# Anatomy of a Two-Helix Interface on an Oxidase Domain

## The site and the starting binder

An arginine gives this site its character: a lasting positive charge on a helix, with a histidine and an alanine close by and a largely nonpolar helix across from it. The target is a pyridoxamine 5'-phosphate oxidase N-terminal domain-containing protein from Hyphomicrobiales, and the binder is a 64-residue miniprotein. Structures and outcomes alike are computed, not measured: each verdict on binding reflects how favorably a structure prediction model judged the interface.

Target sequence: MNDKPSVLRETDEEARKQARILLHSARYAALAVIDPETGFPSVSRALTGTDIDGVPVILVSDLSAHTKALSRDPRASVLFGEPGKGDPLAHPRLSVQCNAERVDREHPLHERIRSRFLAHHPKAKLYIDFPDFCFFRLVPLVASLNGGFGKAFVLPGSDLMILSAANEVLVKEADAIVRELVSRRPT

Starting binder: MTEKEAIKIVKKVAKELLKDPKGFTGKETKEELAFFAFMKLDFLQIELQSGKIDKNFLKKFKKF

Structure prediction before any mutation:
Amino acid sequence: MNDKPSVLRETDEEARKQARILLHSARYAALAVIDPETGFPSVSRALTGTDIDGVPVILVSDLSAHTKALSRDPRASVLFGEPGKGDPLAHPRLSVQCNAERVDREHPLHERIRSRFLAHHPKAKLYIDFPDFCFFRLVPLVASLNGGFGKAFVLPGSDLMILSAANEVLVKEADAIVRELVSRRPT
Amino acid sequence: MTEKEAIKIVKKVAKELLKDPKGFTGKETKEELAFFAFMKLDFLQIELQSGKIDKNFLKKFKKF
Repeated sequence: MNDKPSVLRETDEEARKQARILLHSARYAALAVIDPETGFPSVSRALTGTDIDGVPVILVSDLSAHTKALSRDPRASVLFGEPGKGDPLAHPRLSVQCNAERVDREHPLHERIRSRFLAHHPKAKLYIDFPDFCFFRLVPLVASLNGGFGKAFVLPGSDLMILSAANEVLVKEADAIVRELVSRRPT
Repeated sequence: MTEKEAIKIVKKVAKELLKDPKGFTGKETKEELAFFAFMKLDFLQIELQSGKIDKNFLKKFKKF
């Protein structure tokens, strides 16, 4: 019976920071969607990035099963965090319940998401512009953080968001730095 | 921390990173430099959200 432990654990800034690090440091995650044919959970691996507001983003083919599933039912869950050596249950992980929002090529957010995704996944340049690929924003509703060693927290989706007024400046400086470093000759 | 203070930190970190990208990232190829520079700046975003920035922040952050 564990209906009370999440209520008994107070979220603090260290837990919020740990959750954000797990999300932002991930290059991929396990993605659970609702199989439209069976109603059962269907789990697969997806490359992940972030939007400027901290919302996780995936790049998927229109032909994939999880894209078809998300088009029918936008509810999803994403598991971030790598198992390490030893006991896999001792390593921190973050499970995020979310609603998927499609961002196709005509969407006003497409270019900013594309630019950040390429910074996170440079090799995606090989397929990112194929006509059958699109992004989803996985808008967080609630997250479960296991920090390891019995430390568990429930966080509202807003705790994963990055809403600082400095975000606009940081994104512009990051874009400029990435472009400069890519253009430099190797030393 | 104020918006003005956060912007100053962002610009200072960006300037120092461009001055010594290998020191901040530990990488040498342009692909690795760009990727790990992006990740460093993404982590800066998290640090600014937390608000715990002290006088030793740049030195500690560079090593991560």

The arginine is the target's Arg116. In the starting model, Asp42 of the binder forms a salt bridge with it, and the binder's Phe38 lies against it and its neighbors Ala119 and His120. Binder helix 1 runs along the target's helix from Ala165 to Arg184, while binder helix 2 also reaches the target's Lys17, Arg20 and His24. The starting binder is the first running best.

## The middle of helix 2

The first design combines phenylalanine 38 to tyrosine with leucine 48 to histidine. Predicted binding deteriorates sharply versus the running best, and the design is set aside. Phe38 had rested on the target's Arg116, Ala119 and His120; Leu48 had only marginal contact with Ala166 and Leu170. The model no longer places either new side chain reliably. Added polarity on a nonpolar face may be the cause, but the pair cannot be separated.

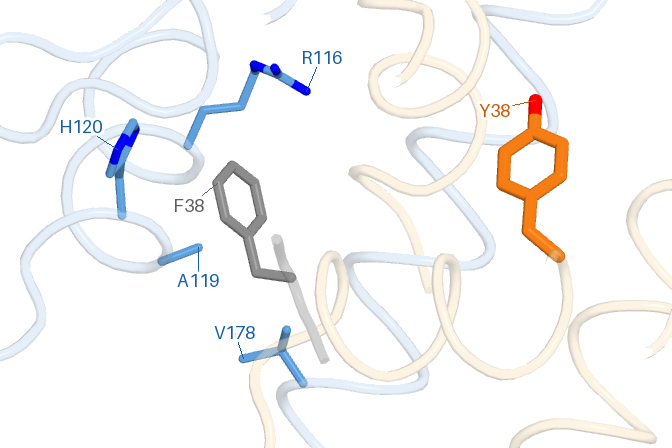
Phenylalanine 38 to tyrosine, with the old side chain in gray, the new one in orange and the target's Arg116, Ala119, His120 and Val178 in blue; the variant is laid onto the earlier pose. Here and below, any dashes link polar atoms that lie close in one sampled model; only those that persist from model to model count as bonds in the text.

The next design joins alanine 37 to valine and phenylalanine 43 to arginine. Its predicted affinity exceeds that of the running best, so both substitutions are carried forward. Ala37 had lightly met the target's Ile177 and Leu181; Val37 lies against Ala174, Ile177 and Val178. Phe43 gives up its contact with Ser25, and Arg43 sits near Lys17, a like charge. The larger nonpolar side chain at 37 plausibly helps, though the pair shares the credit.

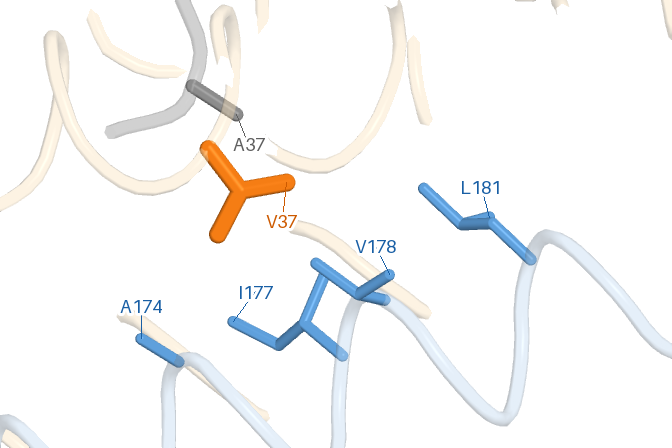
Alanine 37 to valine, with the target's Ala174, Ile177, Val178 and Leu181.

Glutamate 28 to tyrosine, in the loop before helix 2, is then paired with phenylalanine 35 to lysine. Binding-wise, the variant is predicted to be badly impaired, and it is dropped. Residue 28 keeps its backbone hydrogen bond to the target's Arg185. Phe35, however, had covered His120 and Pro122, whereas Lys35 comes close to Arg27. Repulsion between those positive charges is a reasonable inference, not an isolated effect.

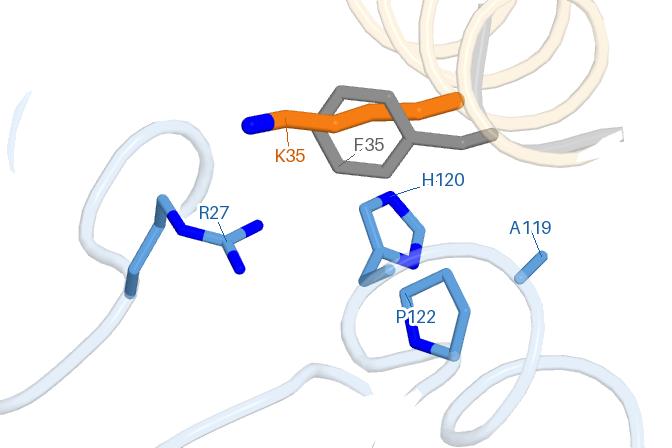
Phenylalanine 35 to lysine, with the target's Arg27, Ala119, His120 and Pro122.

Phenylalanine 38 to glutamate comes with glutamine 45 to lysine. In the model, the pair renders the binder far less sticky toward the target, and the running best stands. Phe38 had met Ala119 and Ala174. Gln45 had hydrogen-bonded through its side chain to Arg116, Asn167 and the backbone of Ile52, while touching Ile162 and Leu170. Neither replacement is placed reliably. Putting charge where a nonpolar ring had been may be costly, but lysine 45 may share the blame.

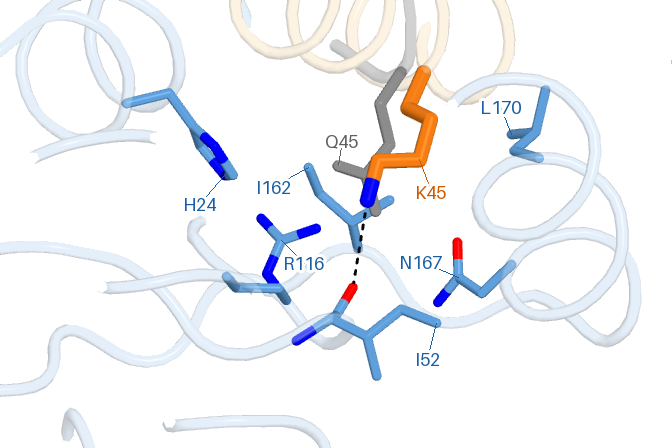
Glutamine 45 to lysine, with the target's His24, Ile52, Arg116, Ile162, Asn167 and Leu170.

Phenylalanine 38 to methionine is combined with serine 50 to isoleucine. With both in place, the binder is predicted to underperform the running best by a wide margin, and neither is kept. Met38 meets the target's Ala174, Asp175 and Val178 but loses Ala119. Ile50 gains Arg20, Ile21 and His24, where Ser50 had made only slight contact. The whole pose shifts, and helix 1 exchanges several contacts. Methionine's lack of an aromatic ring may matter, yet the shift blurs any assignment.

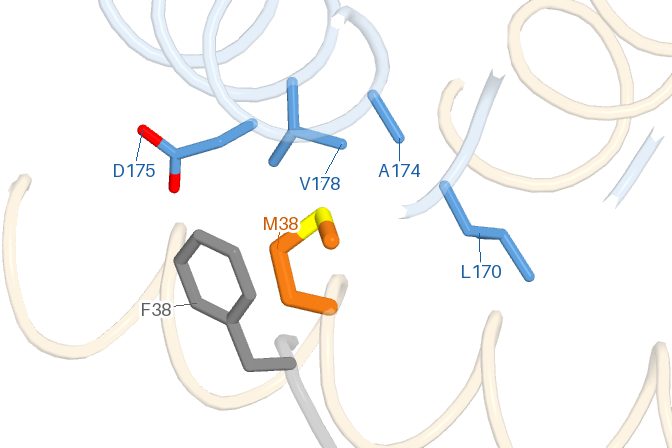
Phenylalanine 38 to methionine, with the target's Leu170, Ala174, Asp175 and Val178; the old binder is laid onto the new pose.

Proline 21 to tyrosine, in the loop after helix 1, accompanies glutamine 45 to serine. Predicted binding deteriorates greatly versus the running best, which is retained. Pro21 had touched the target's Leu181, and Gln45 had held its hydrogen bonds to Arg116, Asn167 and the backbone of Ile52. The model settles neither new side chain. Serine is probably too short to span what glutamine reached, though tyrosine 21 could also contribute.

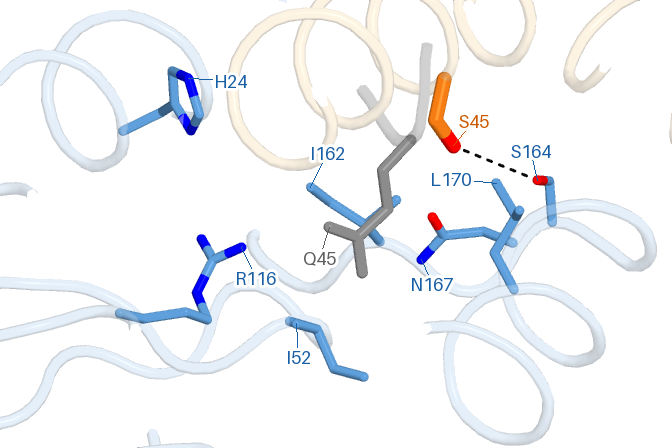
Glutamine 45 to serine, with the target's His24, Ile52, Arg116, Ile162, Ser164, Asn167 and Leu170.

## The start of helix 2 and the loop before it

Glutamate 31 to valine stands alone. Its predicted affinity trails that of the running best by a large margin, and glutamate stays. Glu31 had formed a salt bridge with the target's Lys125; Val31 finds no lasting partner, and the binder adopts a different pose. Losing a negative charge near a lysine is a plausible reason.

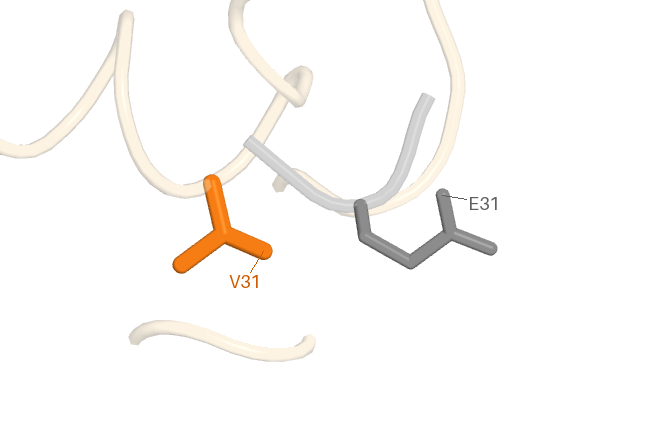
Glutamate 31 to valine, with the old binder laid onto the new pose and no target residue close enough to be drawn.

Alanine 6 to lysine, on helix 1, is joined by glutamate 28 to tyrosine. Binding-wise, the variant is predicted to be improved, and both changes enter the running best. Lys6 makes only the same faint contact with the target's Ser164 and Ala166 as Ala6 did, and residue 28 keeps its backbone bond to Arg185. Elsewhere, Ile7 gains Ala165 and Glu31 gains Pro122, while Val10 loses Glu173. These contacts do not clearly explain the gain or divide the credit.

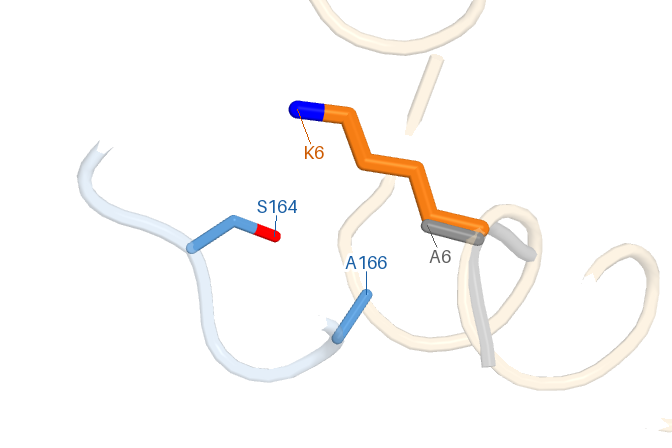
Alanine 6 to lysine, with the target's Ser164 and Ala166.

Glutamate 3 to aspartate, near the start of helix 1, is paired with alanine 34 to tyrosine on helix 2. The model makes this binder much less sticky toward the target, and the pair is rejected. Asp3 keeps the hydrogen bonds to Ser164 and the backbone of Ala165, and Tyr34 still meets Val178. What disappears is contact from Leu33 to Arg185 and from Phe35 to His120. Tyrosine's bulk may disturb those neighbors, but this remains uncertain.

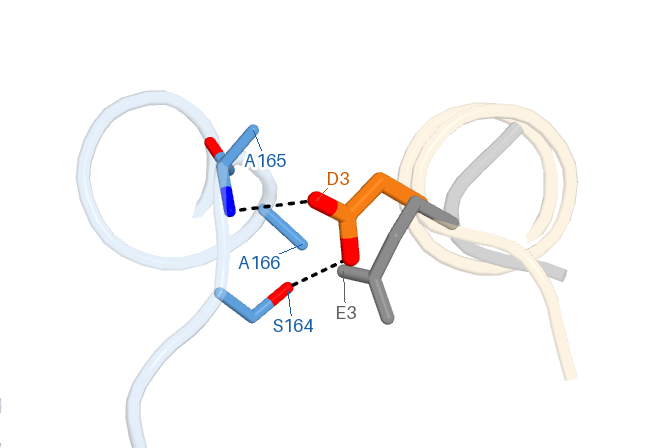
Glutamate 3 to aspartate, with the target's Ser164, Ala165 and Ala166.

Tyrosine 28 to aspartate is tested alone. With it in place, the binder is predicted to match the running best, which is left unchanged. Asp28 loses the backbone hydrogen bond to the target's Arg185, and Glu31 loses both its salt bridge with Lys125 and its contact with Pro122. Leu18 and Pro21 gain Leu181, and Phe35 gains Arg27. These new contacts may offset the losses.

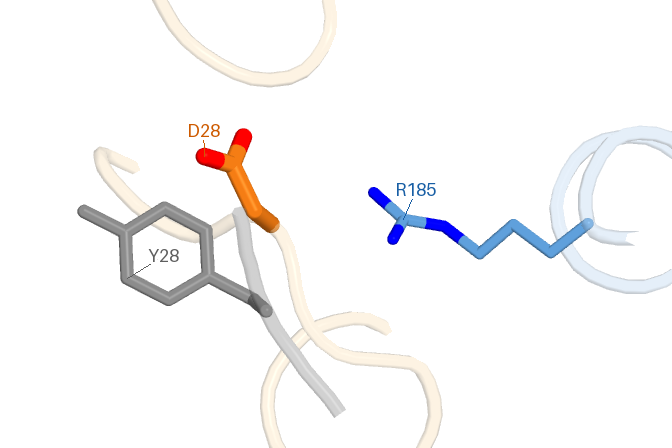
Tyrosine 28 to aspartate, with the target's Arg185; the old binder is laid onto the new pose.

Lysine 30 to arginine is combined with phenylalanine 35 to glutamine. Predicted binding holds steady versus the running best, so neither is adopted. Arg30 covers the target's Val182 as Lys30 did, and Gln35 trades His120 for Ala119. Arginine keeps the positive charge, and uncharged glutamine brings no new charge near Arg27, which may be why the pair is tolerated.

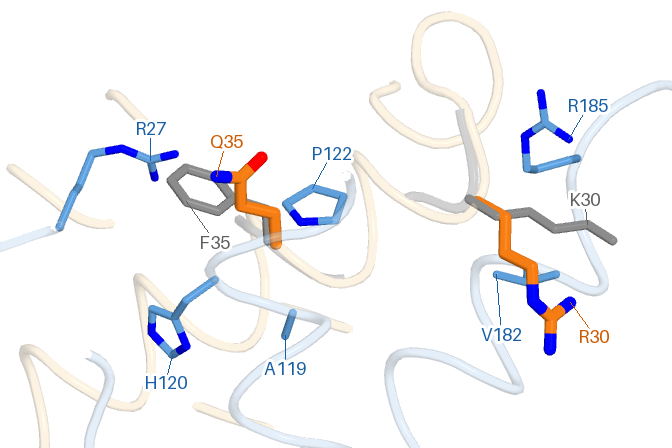
Lysine 30 to arginine and phenylalanine 35 to glutamine, with the target's Arg27, Ala119, His120, Pro122, Val182 and Arg185.

## The first turn of helix 1

Glutamate 3 to lysine is paired with phenylalanine 38 to alanine. The predicted affinity trails that of the running best by a wide margin, and the design is discarded. Lys3 keeps contact with the target's Ala165 but loses the hydrogen bonds to Ser164 and the backbone of Ala165. Ala38 still touches Ala119 and His120 but no longer reaches Arg116, Ala174 or Val178. The smaller side chain may leave space unfilled, but the loss at position 3 is an equally open explanation.

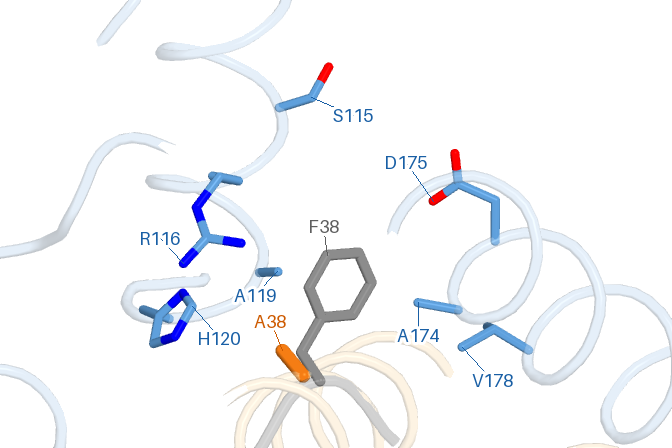
Phenylalanine 38 to alanine, with the target's Ser115, Arg116, Ala119, His120, Ala174, Asp175 and Val178.

Glutamate 3 to lysine now appears by itself. Binding-wise, the variant is again predicted to be severely impaired, and glutamate remains. The same hydrogen bonds to Ser164 and the backbone of Ala165 vanish; Ile7 also loses Ala165, and Lys11 loses Val169. Reversing the charge at position 3 probably removes a polar anchor. This change is therefore enough for a large predicted loss, leaving the effect of alanine 38 unresolved.

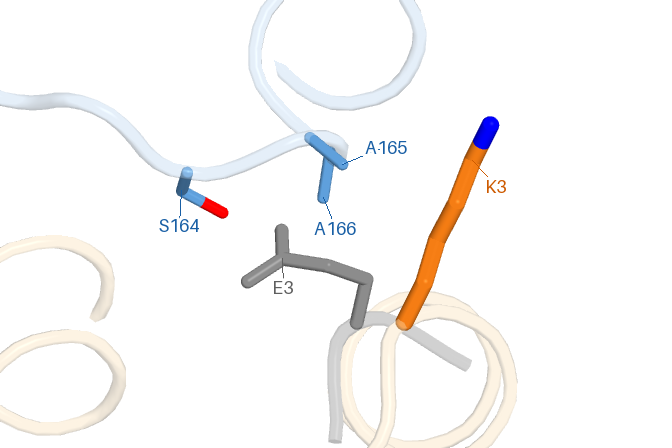
Glutamate 3 to lysine, with the target's Ser164, Ala165 and Ala166.

## The end of helix 1 and the connecting loop

Leucine 18 to tyrosine is joined by leucine 41 to alanine. The model renders this binder far less sticky toward the target, and both leucines stay. Leu18 had lain against Ile177 and Glu180, with a backbone hydrogen bond to Arg184; Leu41 had covered Leu170 and Ala174. Neither replacement is placed reliably. A poor fit in size, larger at 18 and smaller at 41, is a likely but unseparated cause.

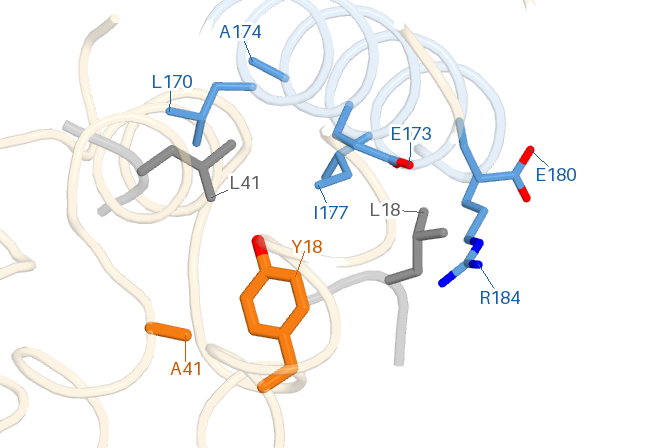
Leucine 18 to tyrosine and leucine 41 to alanine, with the target's Leu170, Glu173, Ala174, Ile177, Glu180 and Arg184; the variant is laid onto the earlier pose.

Aspartate 20 to glutamine is a single substitution in the loop. With it in place, the binder is predicted to outbind the running best, and glutamine is carried forward. Residue 20 itself has only slight contact with the target's Leu181 and Arg184 before and after. Nearby, Thr25 gains a side-chain hydrogen bond to the backbone of Arg184 and contact with Arg185, while Leu18 regains Leu181. The benefit may therefore be indirect.

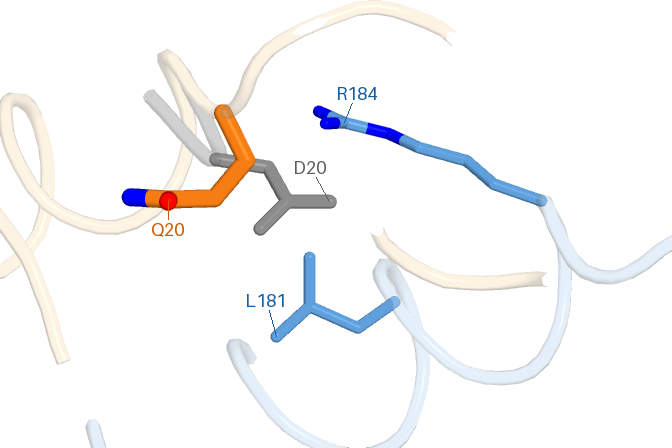
Aspartate 20 to glutamine, with the target's Leu181 and Arg184.

## Helix 2 against the target's last helix

Alanine 34 to valine is tried alone. Predicted binding holds steady versus the running best, and alanine is kept. Val34 retains contact with the target's Val178 and adds Ala119. The modest increase in nonpolar size seems to fit without bringing a predicted advantage.

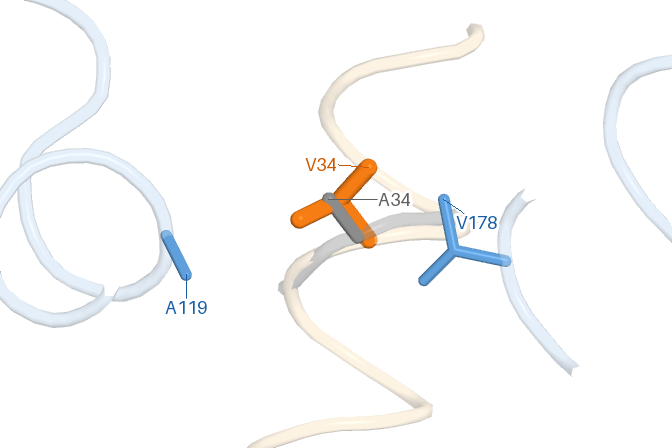
Alanine 34 to valine, with the target's Ala119 and Val178.

Threonine 25 to tryptophan is paired with lysine 30 to alanine. The predicted affinity falls far short of the running best, and neither change is retained. Trp25 still meets Leu181 and Arg184 but loses Arg185 and the hydrogen bond to the backbone of Arg184. Ala30 keeps Val182 but not Arg185. Tryptophan cannot replace threonine's hydroxyl like for like, a possible reason that the paired change leaves unproven.

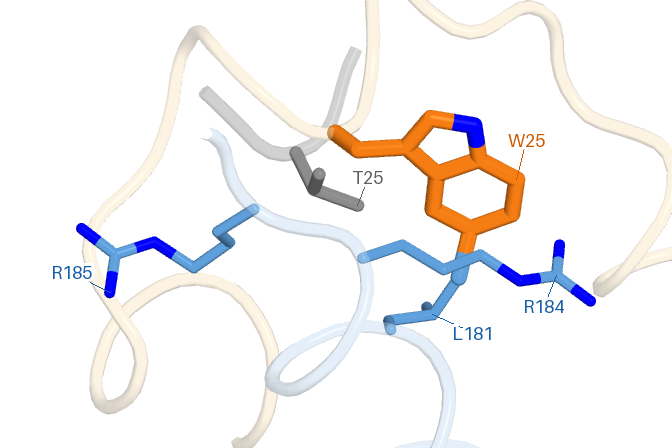
Threonine 25 to tryptophan, with the target's Leu181, Arg184 and Arg185.

## The final complex

The overall best is the design with lysine 6, glutamine 20, tyrosine 28, valine 37 and arginine 43. It is predicted to bind far better than the starting binder.

Final binder: MTEKEKIKIVKKVAKELLKQPKGFTGKYTKEELAFFVFMKLDRLQIELQSGKIDKNFLKKFKKF

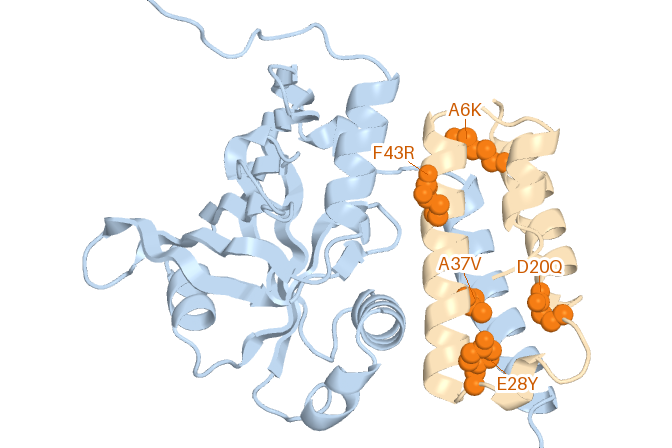
The whole final complex, with the target in pale blue, the binder in pale orange and the side chains that differ from the start as orange spheres.

## What this target wants from a binder

The predictions favor a binder with a nonpolar core and polar contacts around it. Against the target's helix from Ala165 to Arg184, they favor leucine at 18 and 41 and valine at 37, although each was tested only in a pair. Phenylalanine 38 is the safest choice beside Arg116, Ala119 and His120: tyrosine, glutamate, methionine and alanine all accompany large predicted losses, but always with a second change. Position 34 accepts alanine or valine; tyrosine is doubtful.

Among polar positions, glutamate 3 has the clearest support, since lysine alone is strongly disfavored. Glutamate 31 is also preferred to valine, though its salt bridge with Lys125 cannot be the whole story: the aspartate 28 design loses it without a predicted penalty. Glutamine 45 suits the polar surroundings of Arg116, Asn167 and Ile52's backbone, while lysine and serine fail there only in company. Threonine 25 is worth keeping for its hydrogen bond, with similar caution. Asp42 and Glu47 pair with Arg116 and Lys17, but neither was varied.

Other positions are more forgiving. Position 28 accepts tyrosine or aspartate, and position 35 accepts glutamine alongside arginine 30. Lysine at 35, close to Arg27, is best avoided. Glutamine at 20 is favored on its own evidence, even though its direct contacts are slight. The broader lesson is to match size along the nonpolar helix, preserve the polar anchors, and be wary of adding positive charge beside the target's arginines.